# Reshaping a minibinder for the corrinoid/iron-sulfur protein small subunit

The binder covers a broad surface on the small subunit of the corrinoid/iron-sulfur protein from Clostridioides difficile. That surface combines the edge of a β-strand with largely hydrophobic helix faces, bordered by charged side chains.

Target sequence: MSGKNAVLFSAVEDNYKSVGVAGNADGHKVSGQSAVDINLAKQLNILLTQLGVDGGNIIMDVGTAAVGYGFEYVASTMDRIRLAALGQNDTDLQMPIMTNVGDEAWGVKEAVFTEEEAPEWGNQEERGIAMEVSTAASCLIGGSNAVIVKHPESAKVIKNFIKELVG

Starting minibinder, 63 residues: MRLNDIAKFFLDGEEVLAAGLYEPDFFKTKKQKRRTIRILRKLKKEVGIDSEIIDEAIEKVKR

Predicted structure:
């Protein structure tokens, strides 16, 4: 649970009613998880607003893939969302985008193989940090408004990257 | 909806970092593009691996 601000509740098709009610009751933020599916992203936004969730409290979780593991699909989904939302003024897609980088980056071979399994790949922790930072930065450039990272060093690097970009 | 409002979110003990670059317009002008590319190249050097994904981000900024 975060401090005095909002708590983010994650909704999918199976639970959006209970998540929407819980999030809306206290003015928290609600994310719709759509896993590279713009139609599902829009549908969840509509369903949540029909439940009374303020559109300003909705964020779209479009999923993430690490480099070499399908990131191009995440990037194209974000481009399509922005074209619809901003180019075609589709108000049902005019919400921020988040990408959960940590869950994907720390599951790839570069991060999970031990130094015994892949001695030529170098330090395991450093590989995971590098994968996480690279993916997070690329998500931000590609249109993600928020990235979620797991490693404290990744967070430190990305915080500095964001500061340099936005001041 | 403002990007800075999103940066205050926390998710189950994970740190949420936010700085949307799609709106507002962080790299539409030549000056913004050069600055962003410089920052991306610096990051690529800091991560210490050959990161094709950062190179692709640089190419997206150039477009």
């Amino acid at each position: 649970m975060s401090g005095k601000n909002a708590v983010l509740f994650s909704a999918v098709e199976d639970n959006y009613k209970s998540v929407g009610v819980a999030g809306n009751a206290d003015g928290h933020k609600v994310s719709g998880q759509s896993a590279v599916d713009i139609n599902l992203a829009k549908q969840l936004n509509i369903l949540l607003t029909q439940l009374g969730v303020d559109g300003g409290n909705i964020i779209m979780d479009v999923g993430t893939a690490a480099v070499g593991y399908g990131f191009e699909y995440v990037a194209s989904t974000m481009d399509r969302i922005r074209l619809a939302a901003l180019g075609q003024n589709d108000t049902d897609l005019q919400m921020p985008i988040m990408t959960n980088v940590g869950d994907e980056a720390w599951g790839v071979k570069e991060a999970v193989f031990t130094e015994e399994e892949a001695p030529e790949w170098g330090n395991q922790e450093e590989r995971g940090i590098a994968m996480e930072v690279s993916t997070a930065a690329s998500c931000l450039i590609g249109g993600s408004n928020a990235v979620i990272v797991k490693h404290p060093e990744s967070a430190k690097v990305i915080k500095n990257f964001i500061k340099e970009l936005v001041g | 909806m403002r990007l800075n409002d999103i940066a205050k979110f926390f998710l189950d003990g994970e740190e949420v970092l936010a700085a949307g670059l799609y709106e507002p317009d962080f790299f539409k002008t030549k000056k913004q593009k050069r600055r962003t590319i410089r920052i991306l190249r610096k990051l690529k050097k800091e991560v210490g691996i050959d990161s094709e994904i950062i190179d692709e981000a640089i190419e997206k900024v150039k477009r």

All structures and outcomes here come from calculation, and none has been measured in the laboratory. Each variant is built on, and compared with, the best design so far, called the working design. Swapped residues belong to the binder, and the partners they contact belong to the target.

## L17I/T36F

Leu17, in the binder's first helix, makes a backbone hydrogen bond with Val147 and rests against Ala155, Ile158 and Lys159. Thr36, in the second helix, touches Leu165. Computed binding falls sharply, and the variant has no reliable placement on the target. A β-branched residue may suit the helix poorly, or phenylalanine may crowd Leu165, but the paired swaps cannot be judged separately.

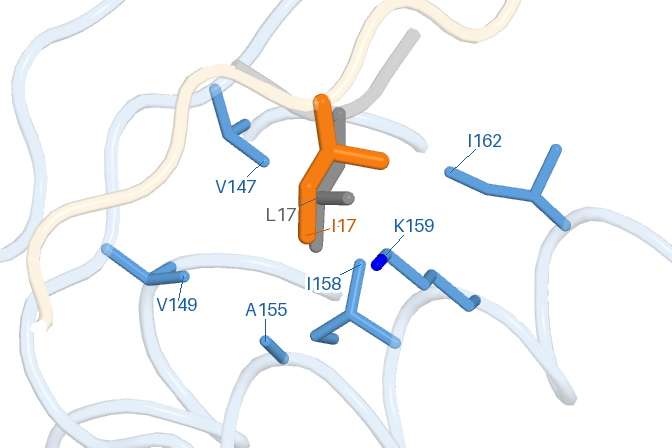
L17I near target Val147, Ala155 and Ile158, with the old side chain gray, the new one orange and target residues blue. These views use one predicted model apiece and draw its polar contacts as dashes; the text goes by what most predictions agree on, which may be fewer bonds.

## F9Q/A18L

Phe9, on the binder's strand, lies against Ala6, while Ala18 only grazes Asn145, Ala146 and Ile162. The modelled interface is essentially unchanged in quality, although the binder shifts. Gln9 hydrogen-bonds to Lys29 and Leu18 stays marginal. A polar contact may simply be replacing a hydrophobic one of similar value, and the starting design stays.

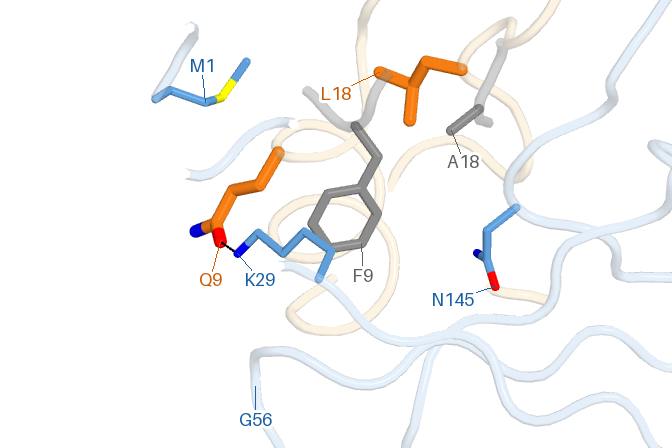
F9Q/A18L with target Met1, Lys29, Gly56 and Asn145.

## G20L

Gly20 sits in the loop after the first helix, its backbone hydrogen-bonded to that of Asn145. With leucine here, computed binding goes down and no dependable pose emerges. Glycine permits close approaches and backbone angles that leucine does not, which probably matters in this loop.

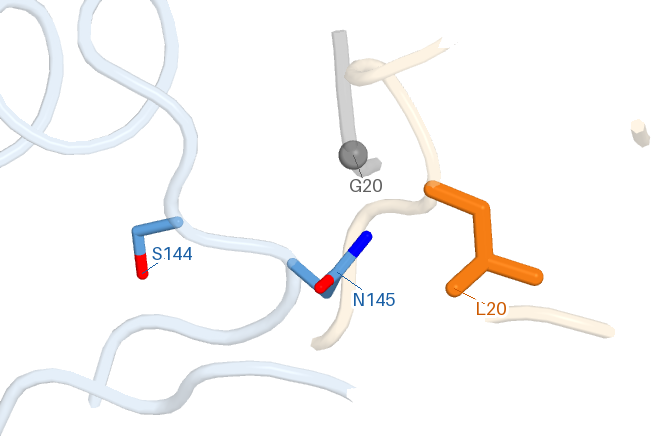
G20L beside target Ser144 and Asn145.

## L43V/I54N

Leu43, in the second helix, meets Val133 and Phe161, and Ile54, in the third, meets Ser134. The modelled interface deteriorates badly, leaving the binder's position uncertain. Valine has less reach than leucine and asparagine is polar, so both swaps plausibly weaken the hydrophobic face these helices present.

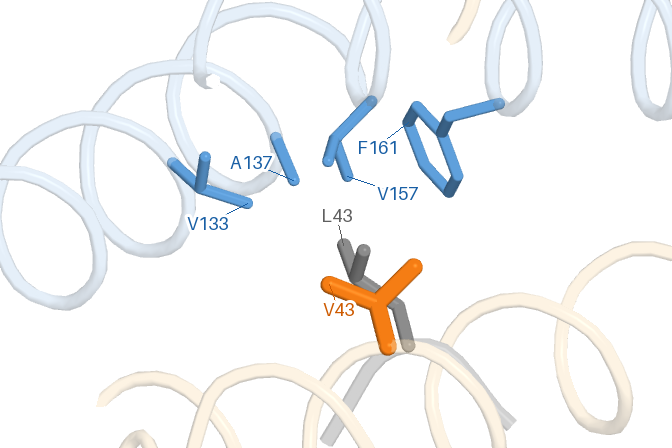
L43V with target Val133, Ala137, Val157 and Phe161.

## K60Y

Lys60, in the third helix, forms a salt bridge with Asp79 and touches Gly142. Computed binding goes up, and this variant becomes the working design.

Tyr60 keeps both partners, now hydrogen-bonding to Asp79, and adds Phe71, Ala75 and Ile141. The likely advantage is that its ring covers a nonpolar patch while its hydroxyl still offers the aspartate a partner. Elsewhere, binder Asp5 picks up a salt bridge with Lys29.

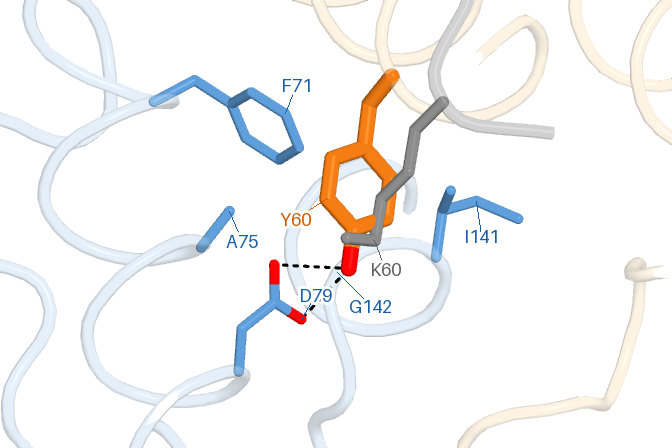
K60Y among target Phe71, Ala75, Asp79, Ile141 and Gly142.

## K8I/A19K/F26I

Lys8, on the binder's strand, has no consistent partner. Ala19 bonds to the Asn145 backbone and touches Ile162, and the loop residue Phe26 rests on Leu165. The modelled interface improves, so all three swaps are carried forward.

The binder also rearranges on the target. Ile8 now makes the backbone bond to Val147 and lies against Ala155 and Ile158, the role Leu17 had at the start. Binder Ile6 takes over the Val149 backbone bond from Glu15, and binder Asp5 trades Lys29 for Lys150. Lys19 has no lasting contact, while Ile26 stays on Leu165.

In effect, the binder's strand replaces its first helix along the target's strand edge. Isoleucine may encourage this pairing, and lysine may disfavor the old arrangement, but no swap can be credited alone.

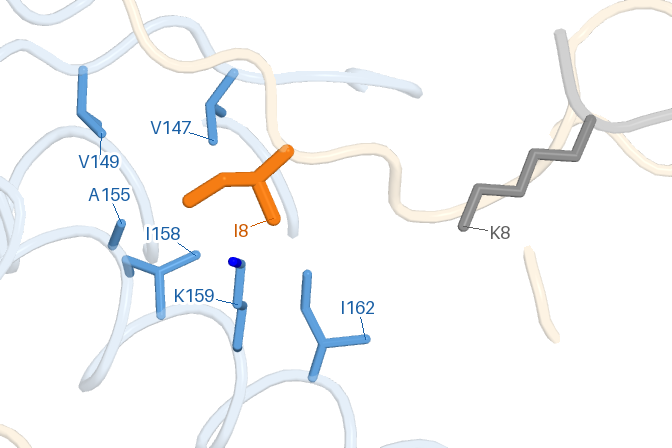
K8I with target Val147, Val149, Ala155 and Ile158.

## T36F/I39K/V47F

All three sites lie on the second helix: Thr36 against Leu165, Ile39 against Phe161, Glu164 and Leu165, and Val47 against Ala130 and Val133. Computed binding drops steeply, with no trustworthy pose. Adding two large rings and a charge probably disrupts a closely fitted hydrophobic face. T36F also featured in an earlier large loss, again alongside another change.

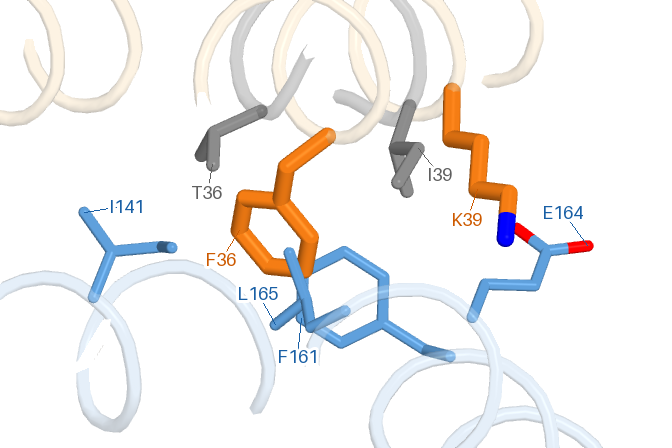
I39K and T36F near target Ile141, Phe161, Glu164 and Leu165.

## I8V/F10L/E56I

Ile8 holds the strand pairing beside Ala155 and Ile158. Phe10, just beyond the strand, bonds to the Asn145 backbone and nestles among Leu140, Ile162, Leu165 and Val166. Glu56, in the third helix, touches Phe71. Here the modelled interface deteriorates.

The backbone bonds survive and Ile56 still meets Phe71, but Leu10 no longer reaches Leu165, and binder Tyr60 packs less against Asp79. Smaller side chains at 8 and 10 may fill their sites less well, a cost that new salt bridges at the binder's ends apparently fail to offset.

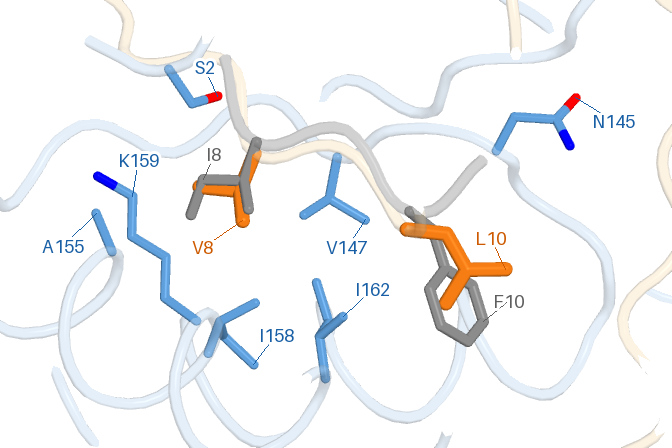
I8V/F10L with target Asn145, Val147, Ala155, Ile158 and Ile162.

## Y22Q/Y60N

The loop residue Tyr22 leans on Arg82 and hydrogen-bonds through its backbone to Asn145, while Tyr60 spans the patch from Phe71 to Gly142. The result is a large fall in computed binding. Gln22 merely brushes Asn145, Asn60 scarcely reaches Phe71, and binder Ala57 loses Ile141. The amides seem too small and polar to replace the rings, consistent with the earlier gain from tyrosine at 60.

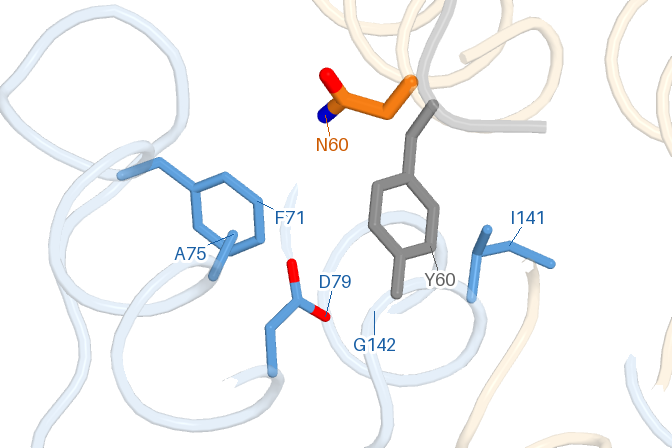
Y60N with target Phe71, Ala75, Asp79, Ile141 and Gly142.

## E14R/F27I/T36V

Glu14, in a loop, skims Gly56, while Phe27 contacts Ile141 and Thr36 contacts Leu165. Computed binding holds about level, and the working design is retained. Arg14 finds no regular partner, Ile27 hardly reaches Ile141, and Val36 keeps Leu165. Valine is close to threonine in size and shape, which may explain why it is tolerated here.

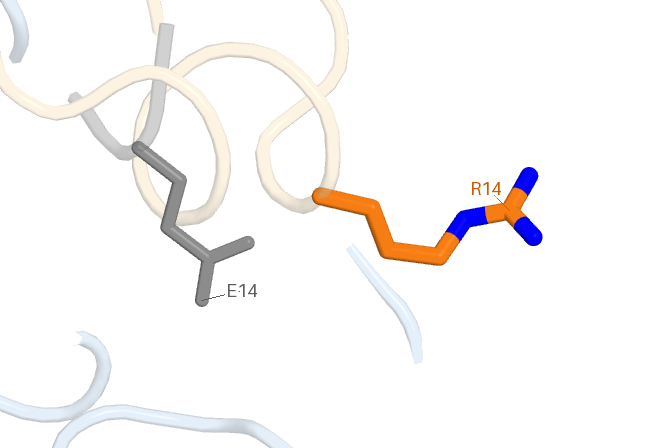
E14R, with no target residue close enough to be drawn.

## F10D/E14D/Y60K

Phe10 occupies the hydrophobic pocket by Leu140 and Ile162, Glu14 is peripheral near Gly56, and Tyr60 covers Phe71 and Ala75. The modelled interface deteriorates severely and the pose moves.

Asp10 leaves the pocket and only grazes Val149, while Asp14 makes no stable contact. Lys60 recovers the Asp79 salt bridge but lacks the ring's wider packing. Reversing a favorable swap probably costs something, as does offering a carboxylate to a greasy pocket.

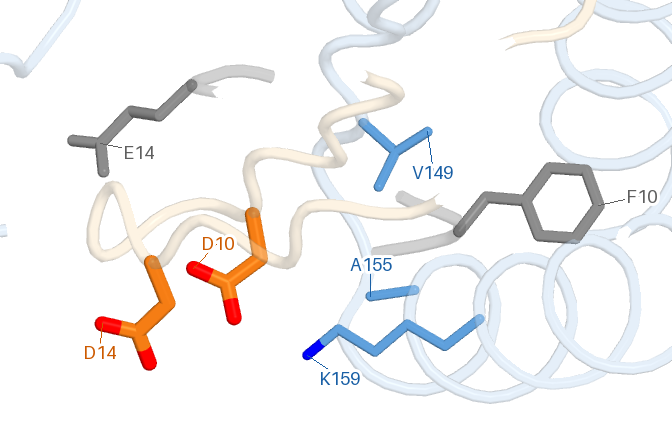
F10D/E14D with target Val149, Ala155 and Lys159.

## I39F/I54L

Ile39 fits against Phe161, Glu164 and Leu165, and Ile54 against Ser134. Although both replacements are hydrophobic, computed binding goes down a long way. Phe39 loses Phe161, Leu54 keeps Ser134, and binder Ala57 loses Ile141. These modest changes do not fully explain so large a drop, though side-chain shape may govern how the two helices sit together on the target.

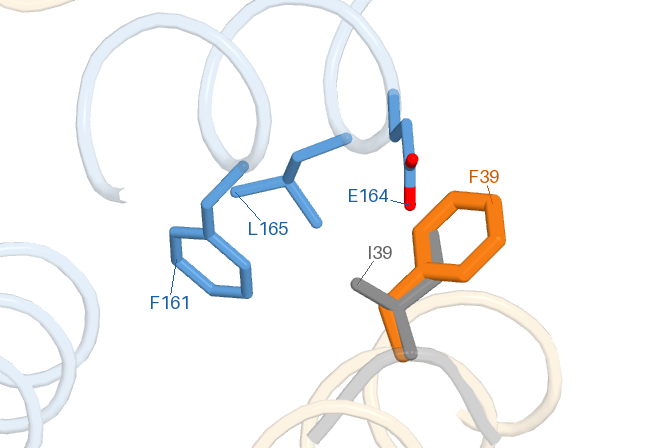
I39F beside target Phe161, Glu164 and Leu165.

## F10W/L17E

Phe10 sits among Leu140, Ile162, Leu165 and Val166, and Leu17, since the rearrangement, touches Gln94. Computed binding rises, and both swaps enter the working design.

Trp10 preserves the pocket contacts and the Asn145 backbone bond, and adds a hydrogen bond to the backbone of Ser144. Glu17 only skirts Pro96 and Asn145. The indole, larger than a phenyl ring and able to donate a hydrogen bond, is the likelier source of the gain, although it is not tested alone.

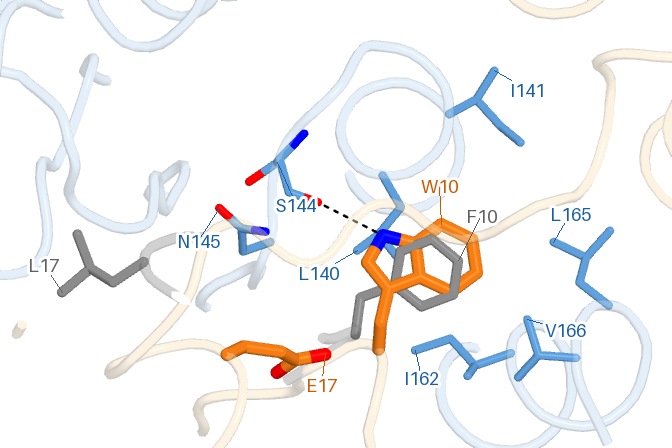
F10W/L17E with target Leu140, Ser144, Asn145, Ile162, Leu165 and Val166.

## L40H/E56Q

Leu40, in the second helix, lies against Ile141 and Phe161, and Glu56 against Phe71. The modelled interface becomes much poorer, and the binder cannot be placed with confidence. Glutamine is a mild change from glutamate, so suspicion falls on the polar histidine ring between two hydrophobic target residues.

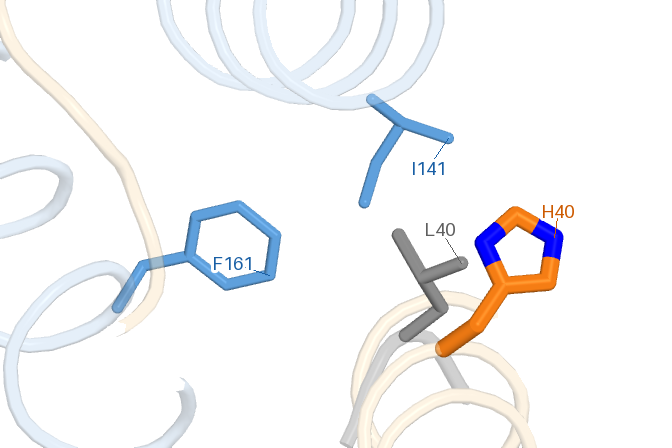
L40H next to target Ile141 and Phe161.

## D5F/V16M/E56W

Asp5, just before the binder's strand, touches Ile148 and forms a salt bridge with Lys150, despite the like charge of nearby Asp103. Val16 has no persistent partner, and Glu56 touches Phe71. Computed binding goes down heavily, with a shift in pose.

Phe5 keeps Ile148 but gives up the salt bridge, and Met16 reaches Pro96. Trp56 spreads over Phe71, Ala75, Ser138 and Gly142, while binder Tyr60 loses Phe71. The two rings may be competing for one patch, so extra contact at one position need not help the whole.

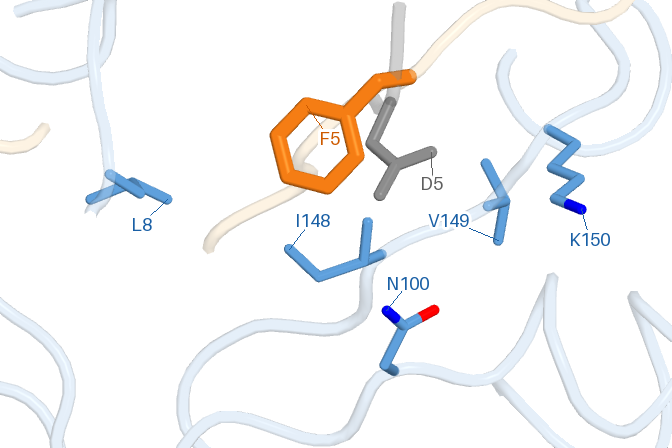
D5F with target Leu8, Asn100, Ile148 and Lys150.

## A18Q/F27M

Ala18 makes only glancing contact with Pro96, and Phe27 rests on Ile141. There is no appreciable change in computed binding, so neither swap is kept. Gln18 has no settled partner and Met27 maintains the Ile141 contact, suggesting that another nonpolar side chain can do this job.

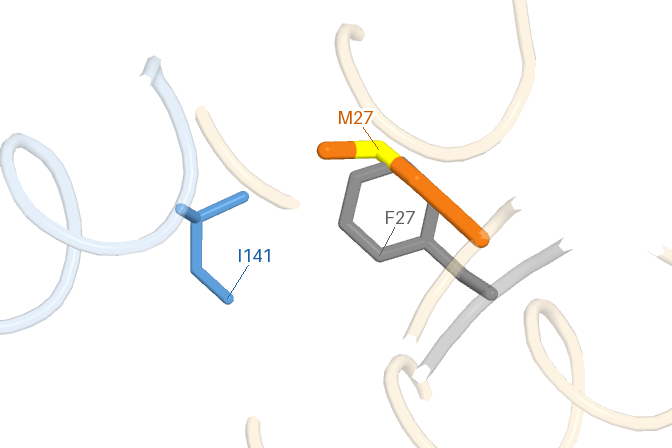
F27M beside target Ile141.

## What this target wants from a binder

The best design overall carries K8I/F10W/L17E/A19K/F26I/K60Y, and its computed binding is far above that of the start, with a confidently modelled interface.

Final sequence: MRLNDIAIFWLDGEEVEAKGLYEPDIFKTKKQKRRTIRILRKLKKEVGIDSEIIDEAIEYVKR

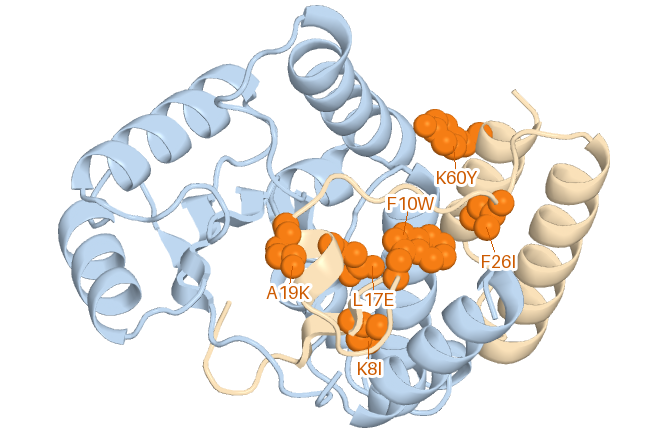
The whole final complex, with the target pale blue, the binder pale orange and side chains that differ from the start as orange spheres.

The predictions favor a binder strand paired with the target's Val147 and Val149, with isoleucine at binder position 8 against Ala155 and Ile158. Position 10 suits a large aromatic in the pocket formed by Leu140, Ile162, Leu165 and Val166, ideally tryptophan, which also bonds to Ser144. At position 60, tyrosine is preferred, covering Phe71, Ala75 and Ile141 while hydrogen-bonding to Asp79.

Between these anchors, the models favor keeping the binder's aliphatic Ile39, Leu40, Leu43, Val47 and Ile54, along with a small residue at 36. Binder Asp5, Lys42 and Arg63 supply salt bridges at the rim, and positions 14, 18 and 27 appear more forgiving.

Most of the warnings come from combined swaps and are therefore tentative. They argue against polar or reshaped side chains on the hydrophobic helical face, smaller or charged residues at 10 and 60, and a bulky ring at 56 that could crowd the binder's Tyr60.